# Side-chain swaps in a minibinder against a pyridoxamine 5'-phosphate oxidase domain protein

Target, a bacterial pyridoxamine 5'-phosphate oxidase N-terminal domain-containing protein: MTTAVEYLKINPVFHIATVDGTKARVRPFGFSMKRNNALYFCTNKTKDVYKQMSQNPEVEISDMGSDGTWLRIRGRIAFDDSRDAKIQAFAESENLLKIYPKGADDETFVTFYFVEAVATLFSFTAAPKNIPLV

Starting binder, 72 residues: QKLSKMTPGEKQAAFAHLVDALQEEGDEPALKYLVGDDPSIDIENDDDVYKLFERFLKENGELTLAEFYQLF

Co-folded model of the target and the binder:
Amino acid sequence: MTTAVEYLKINPVFHIATVDGTKARVRPFGFSMKRNNALYFCTNKTKDVYKQMSQNPEVEISDMGSDGTWLRIRGRIAFDDSRDAKIQAFAESENLLKIYPKGADDETFVTFYFVEAVATLFSFTAAPKNIPLV
Amino acid sequence: QKLSKMTPGEKQAAFAHLVDALQEEGDEPALKYLVGDDPSIDIENDDDVYKLFERFLKENGELTLAEFYQLF
């Protein structure tokens, strides 16, 4: 059974929508990982997306598959700025060290994860189907 | 989709556009990586901008588009 994290890994450029007051914002992301049985991402505290998620943790992800399917994940996130979460992120994407040479010691780098979410897989060949996050 | 296959003019334009996009997003760690803090570098000098982009390509020219979006 395909999980959301597996789908995001196969289709690795996905979009995260956030709320900015009464306005929608959206931008591409490229990092995801499974940690502690949850679906994780990363960002840094200087970016507008961090400020938006800090004010309102409701997000939605859209990702398009090369097979003509598409995935939506809707839910609420929480931040995890623990050293261990950061260590895992840098281990899974060592290129991040180019941006954050202090690695897990960088105080602006942060991970976040879905506390609760629904992931739904869509296609033109079957009814929409809810899938596990991880 | 390798970045290293661009012409010199395309490289300079792409670098300027990336810097503009990161400034719009407020991505200070990424901007520090791209532009640095070398006082001898003048971002209004075409030769200096070219040197910054050549360094970026040396470090990142083998990245896929997906790997690029993991950074920014």

Every structure and binding effect described here is predicted by computation, not measured.

The site has a polar edge at target Asn44, Thr46, Lys47 and Asp48, which binder residues 25 to 29 meet largely through backbone hydrogen bonds. The binder's helix 4 covers a more hydrophobic surface that includes target Pro12, Val13, Pro28, Phe31, Leu96 and Ile99. Binder Tyr33, Glu59 and Asn60 gather around target Lys98.

## Trial 1: P39E

P39E weakens predicted binding. Neither side chain has a lasting target contact from this binder loop. Binder Glu25 now sits near the like-charged target Asp48, so losing the rigid proline may act indirectly. The starting design stays.

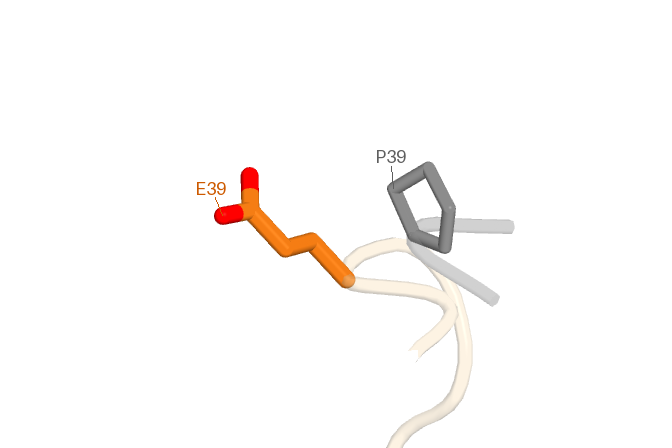
P39E, with the old binder overlaid on the new pose and no target residue in range; close-ups show old side chains in gray, new ones in orange and target residues in blue. Dashes in these pictures mark polar contacts in a single prediction; the description keeps to bonds found in a majority of the models.

## Trial 2: E25L/Y69H/L71I

With E25L/Y69H/L71I, predicted binding is reduced. Beforehand, binder Glu25 shares a backbone hydrogen bond with target Asp48, binder Tyr69 covers target Val13 and Pro28, and binder Leu71 lies against target Asn95, Leu96 and Ile99. The variant cannot be placed reliably, so its contacts are unknown and no single swap takes the blame.

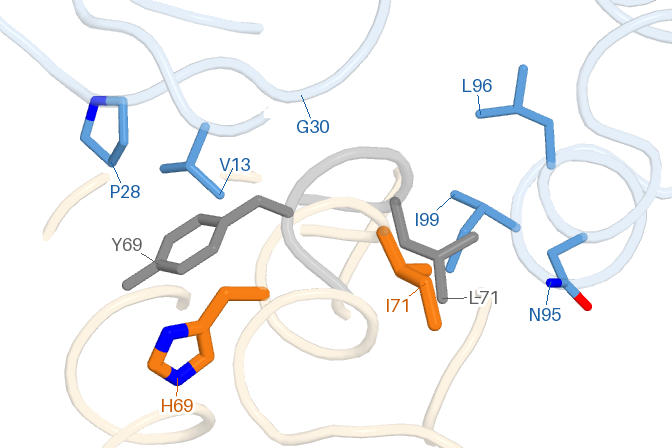
Y69H and L71I, overlaid on the earlier pose, with target Val13, Pro28, Asn95, Leu96 and Ile99.

## Trial 3: L31I

L31I leaves predicted binding about the same. Neither isomer engages the target from this position in binder helix 2, and the starting design remains the best design so far.

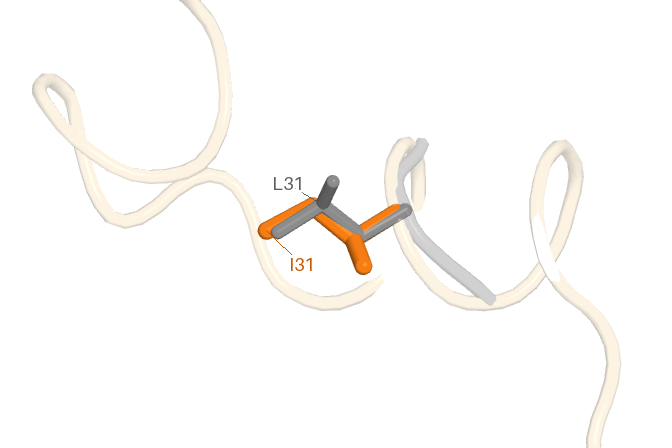
L31I, with no target residue near enough to draw.

## Trial 4: G26S/D27W/A66Y

Predicted binding is much weaker with G26S/D27W/A66Y. Originally, the backbone of binder Gly26 hydrogen-bonds to target Thr46, binder Asp27 pairs with target Asn44 and Lys47, and binder Ala66 rests on target Pro12. The variant has no dependable placement. Every swap adds bulk, so crowding is plausible, though its source is unresolved.

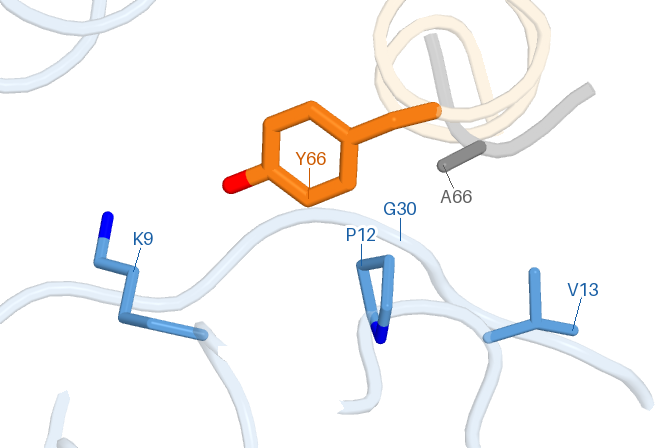
A66Y with target Lys9, Pro12, Val13 and Gly30.

## Trial 5: D27E/P29S/F72L

After D27E/P29S/F72L, predicted binding is essentially unchanged. The binder shifts: its Glu27 lacks the aspartate's bonds to target Asn44 and Lys47, and its Ser29 only grazes target Thr46 and Lys47. Binder Leu72 keeps a backbone bond to target Lys47 but leaves target Ile99.

Backbone bonds to target Thr46 also disappear. New contacts, including binder His17 against target Pro28, may compensate. The swaps are not kept.

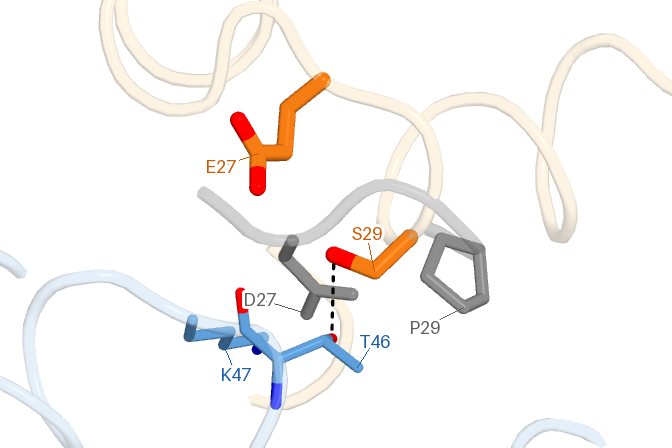
P29S and D27E with target Thr46 and Lys47, the old binder overlaid on the new pose.

## Trial 6: E44N

E44N makes little difference to predicted binding and is dropped. This binder loop position has no stable target contact, charged or neutral. Elsewhere, binder Gln70 loses its hydrogen bond to the backbone of target Gly30 at no evident cost.

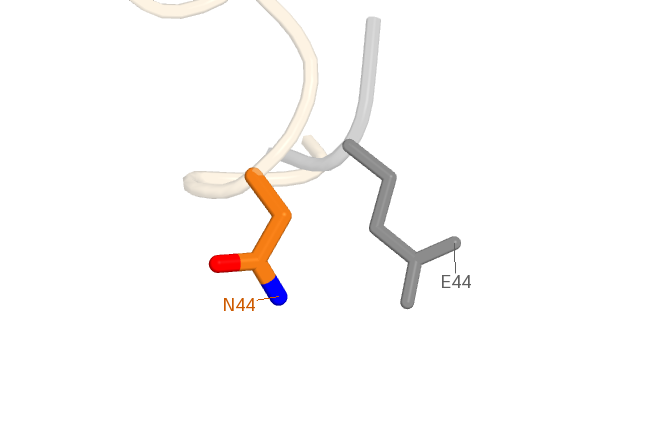
E44N, with no target residue in range.

## Trial 7: Q12E

Predicted binding holds about level with Q12E. Neither residue engages the target from binder helix 1. Binder Leu63 gains contact with target Asn95, while binder Glu59 loses its backbone bond to target Lys98. The starting design stays.

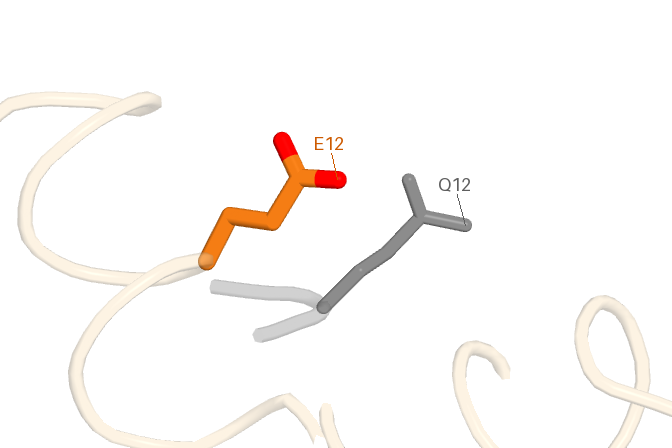
Q12E, the old binder overlaid on the new pose, with no target residue nearby.

## Trial 8: K5N/A21S/E24D

K5N/A21S/E24D improves predicted binding and becomes the best design so far. Binder positions 5 and 21 make no lasting target contact, and position 24 only brushes target Asp48, before and after. Neighboring binder Glu25 gains a hydrogen bond to the backbone of target Val49, which may outweigh lost contacts with target Lys98 and Leu96. The credit cannot be divided among the swaps.

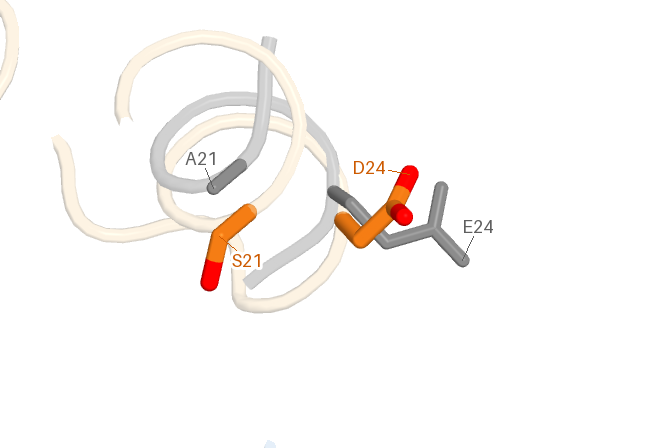
E24D and A21S, with no target residue close enough to show.

## Trial 9: D24A

D24A reduces predicted binding, so binder Asp24 stays. Both side chains merely skim target Asp48. However, binder Glu25 loses its contact with target Lys47 and its bond to target Val49, even as binder Leu71 regains target Leu96. Aspartate may help by positioning its neighbor.

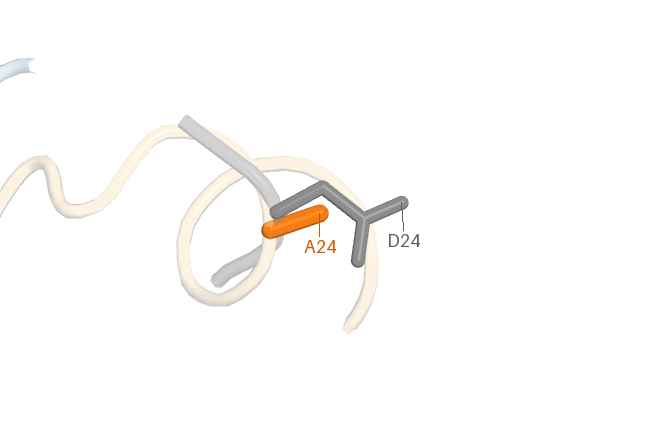
D24A, with no target residue in range.

## Trial 10: N60E

Predicted binding is weaker with N60E. Binder Asn60 hydrogen-bonds to target Lys98, whereas glutamate lies against that lysine and forms a salt bridge. The contacts do not explain the loss, though an ion pair may fail to repay the cost of stripping water from its charges.

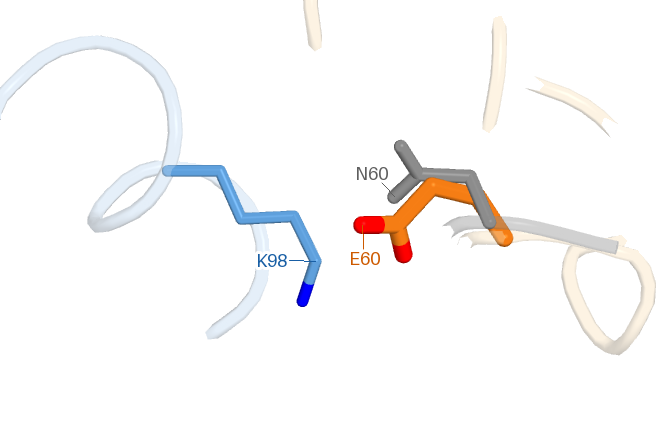
N60E beside target Lys98.

## Trial 11: Y33G/N60K/Q70N

Y33G/N60K/Q70N sharply reduces predicted binding, and the variant has no trustworthy placement. Glycine removes the binder ring that lies against target Lys98 and Ile99. Lysine puts a positive charge where binder Asn60 bonds to target Lys98, and asparagine shortens the side chain that reaches target Phe31 and Ser93. Any of these could contribute.

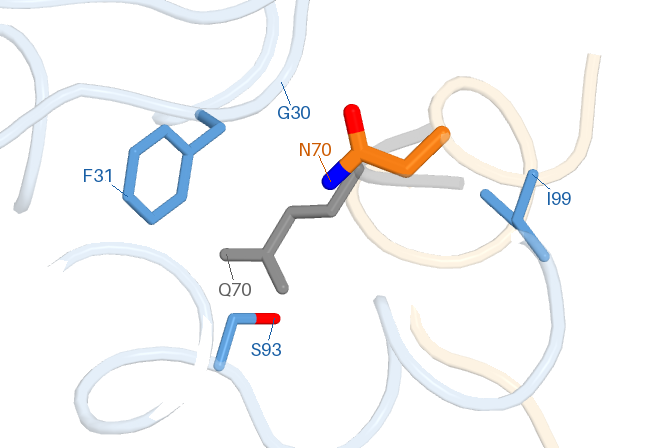
Q70N with target Gly30, Phe31, Ser93 and Ile99.

## Trial 12: L71V

L71V gives weaker predicted binding. Valine still meets target Asn95 and Ile99, and binder Leu63 gains contact with target Lys98, but binder Phe72 loses its backbone bond to target Lys47. The shorter, beta-branched side chain may seat the end of helix 4 less well.

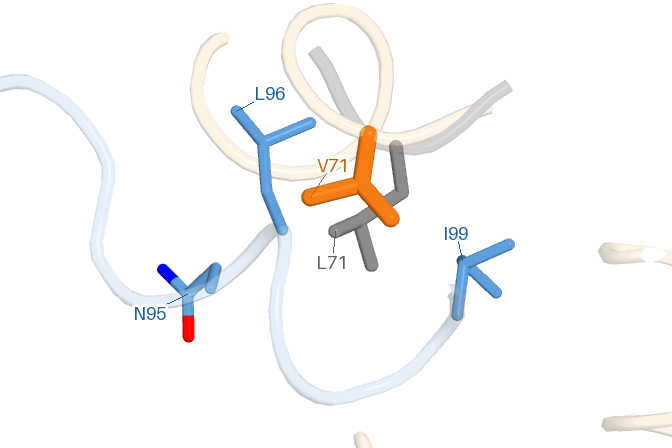
L71V with target Asn95, Leu96 and Ile99.

## Trial 13: L31I

L31I, now made alongside the retained K5N/A21S/E24D, strengthens predicted binding and is kept. The position still has no stable target contact. Elsewhere, binder His17 and Ser21 settle against target Pro28 and the backbone of binder Asp24 bonds to target Arg25, while binder Leu71 leaves target Ile99.

The same swap is neutral in trial 3. Its benefit may therefore depend on the earlier swaps, perhaps through a small adjustment of helix 1.

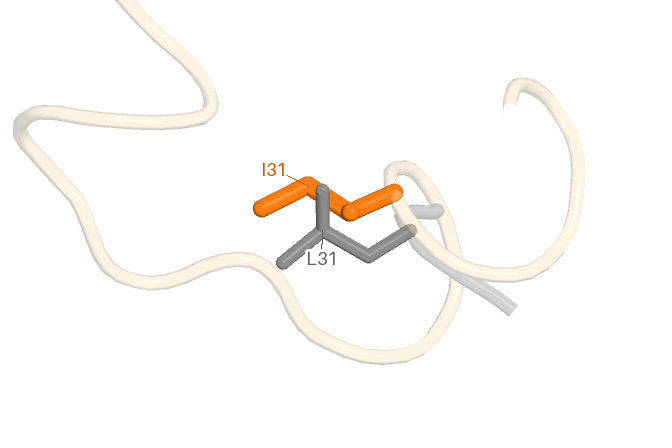
L31I, with no target residue within drawing distance.

## Trial 14: Y33R

With Y33R, predicted binding is reduced. Binder Tyr33 spans target Lys98 and Ile99, while arginine contacts only the isoleucine and hydrogen-bonds to its backbone. Helix 4 gains contacts, but helix 1 loses those to target Arg25. A neutral ring probably suits the lysine's neighborhood better than another positive charge.

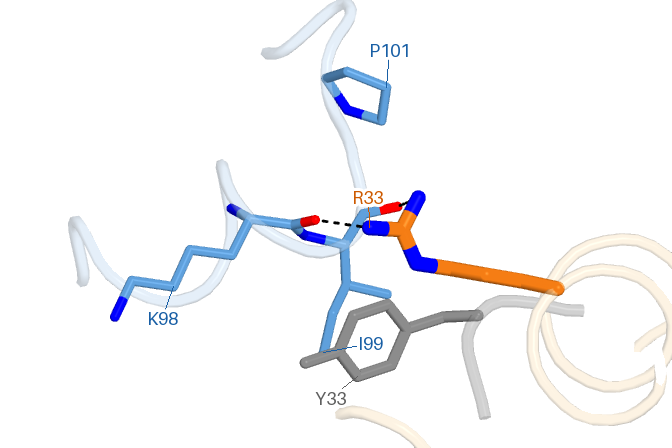
Y33R with target Lys98, Ile99 and Pro101.

## Trial 15: V49I

Predicted binding is much stronger with V49I, which joins the best design so far. Neither side chain engages the target from binder helix 3. Yet binder Leu71 recovers target Leu96 and Ile99, and binder Glu67 hydrogen-bonds to target Asn95. Binder Ser21 and Asp24 give up their contacts with target Pro28 and Arg25, respectively. The extra carbon may adjust the binder's internal packing so that helix 4 fits better.

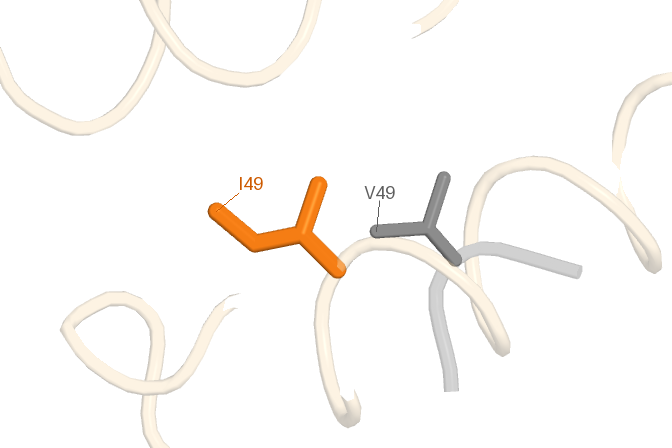
V49I, with no target residue nearby.

## Trial 16: P29W

P29W weakens predicted binding. Binder Pro29 nestles against target Asn44, Thr46 and Tyr100. Tryptophan also reaches target Ile99 and trades packing against Thr46 for a backbone hydrogen bond. Meanwhile, binder Glu25 loses its salt bridge to target Arg27 and its bonds to target Asp48, ending up near that aspartate's charge. The large ring seems to disturb the polar edge.

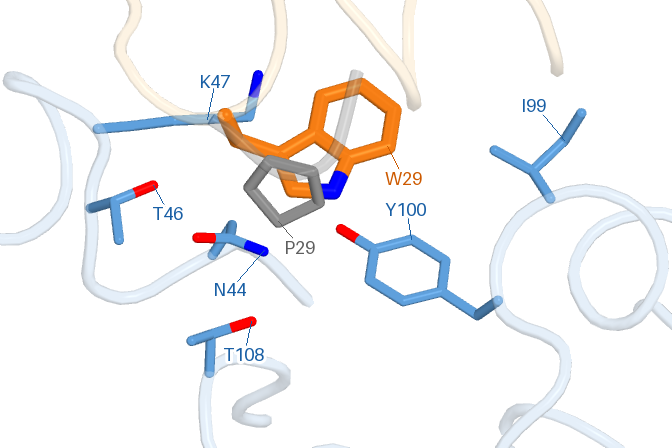
P29W with target Asn44, Thr46, Lys47, Ile99, Tyr100 and Thr108.

## Trial 17: Y69D

Y69D leaves predicted binding far weaker. Binder Tyr69 covers target Val13 and Pro28, but aspartate reaches only the proline. Binder Gly26 also loses its bond to target Thr46. A short, charged side chain is probably a poor match for this nonpolar patch.

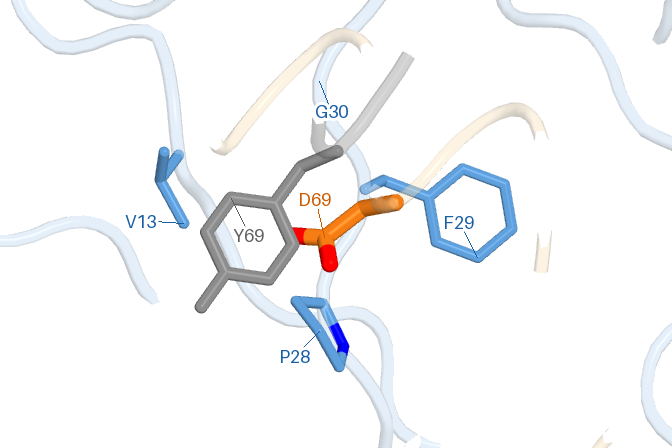
Y69D with target Val13, Pro28, Phe29 and Gly30.

## Trial 18: L63D

Predicted binding is greatly reduced by L63D. Binder Leu63 only grazes target Asn95 and Lys98, and aspartate makes no lasting contact. Binder Gln70 loses its bond to target Gly30, binder Leu71 leaves target Asn95, and binder Glu25 loses a bond to target Asp48. This loop leucine may matter chiefly as hydrophobic support for helix 4.

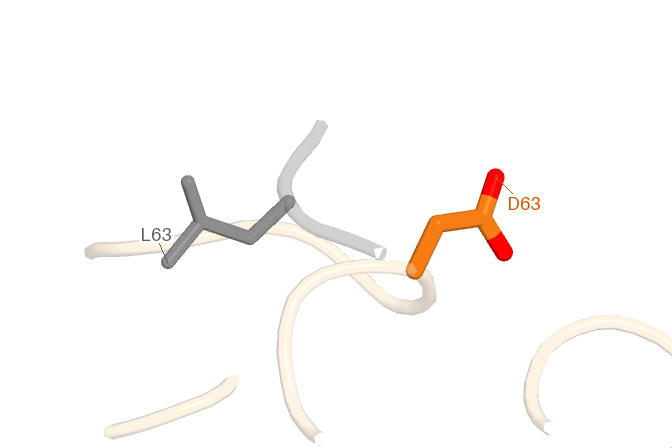
L63D, the old binder overlaid on the new pose, with no target residue in range.

## Trial 19: Q70A

Q70A makes predicted binding much weaker. Binder Gln70 lies across target Gly30 and Phe31, hydrogen-bonding to the glycine's backbone and to target Ser93. Alanine retains only the phenylalanine contact, and binder His17, Glu67 and Leu71 also lose contacts. Glutamine's reach and polar tip probably both help anchor the helix.

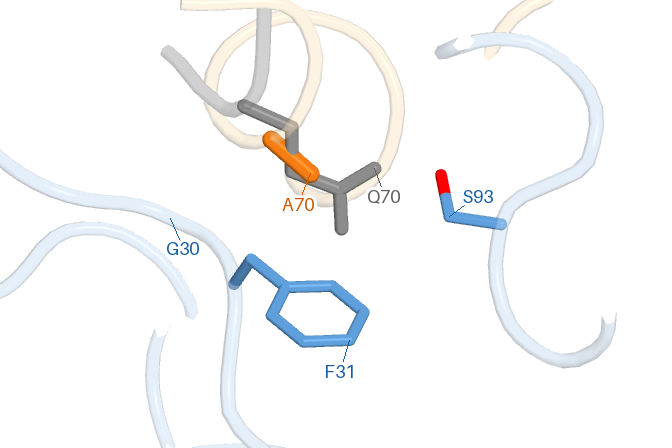
Q70A with target Gly30, Phe31 and Ser93.

## The resulting design

The best design overall comes from trial 15 and carries K5N/A21S/E24D/L31I/V49I. Its predicted binding is much stronger than the starting design's, and its interface is modelled with confidence.

Final binder: QKLSNMTPGEKQAAFAHLVDSLQDEGDEPAIKYLVGDDPSIDIENDDDIYKLFERFLKENGELTLAEFYQLF

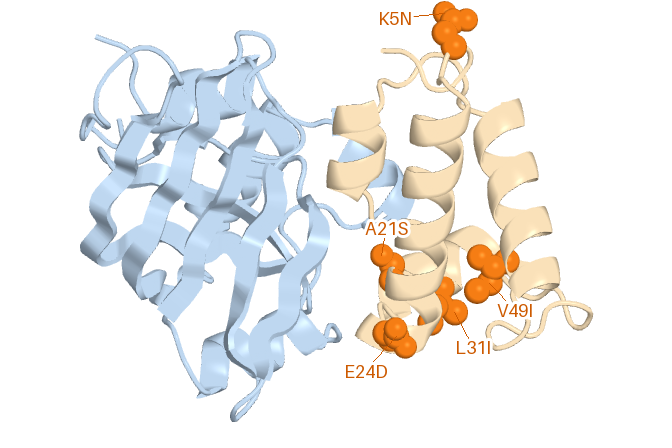
The whole final complex, with the target pale blue, the binder pale orange and side chains that differ from the start as orange spheres.

## What this target wants from a binder

The predictions favor a helix 4 with a large ring at binder position 69 over target Val13 and Pro28, glutamine at 70 reaching target Gly30 and Ser93, and leucine at 71 against target Leu96 and Ile99. Beside target Lys98, they prefer the binder's neutral Tyr33 and Asn60 to the charged replacements tried.

At the polar edge, they favor binder Glu25 bonding to target Arg27 and the backbone of target Asp48 and Val49, followed by a compact turn along target Thr46. Binder Asp27 and Pro29 fit here, although glutamate and serine are tolerated in one combined swap.

The predicted gains come from positions with little or no direct contact, most notably isoleucine at binder 49, so conservative swaps behind the interface are worth exploring. The predictions argue against tryptophan at binder 29, aspartate at 63 or 69, shorter side chains at 70 or 71, alanine at 24 and glutamate at 39.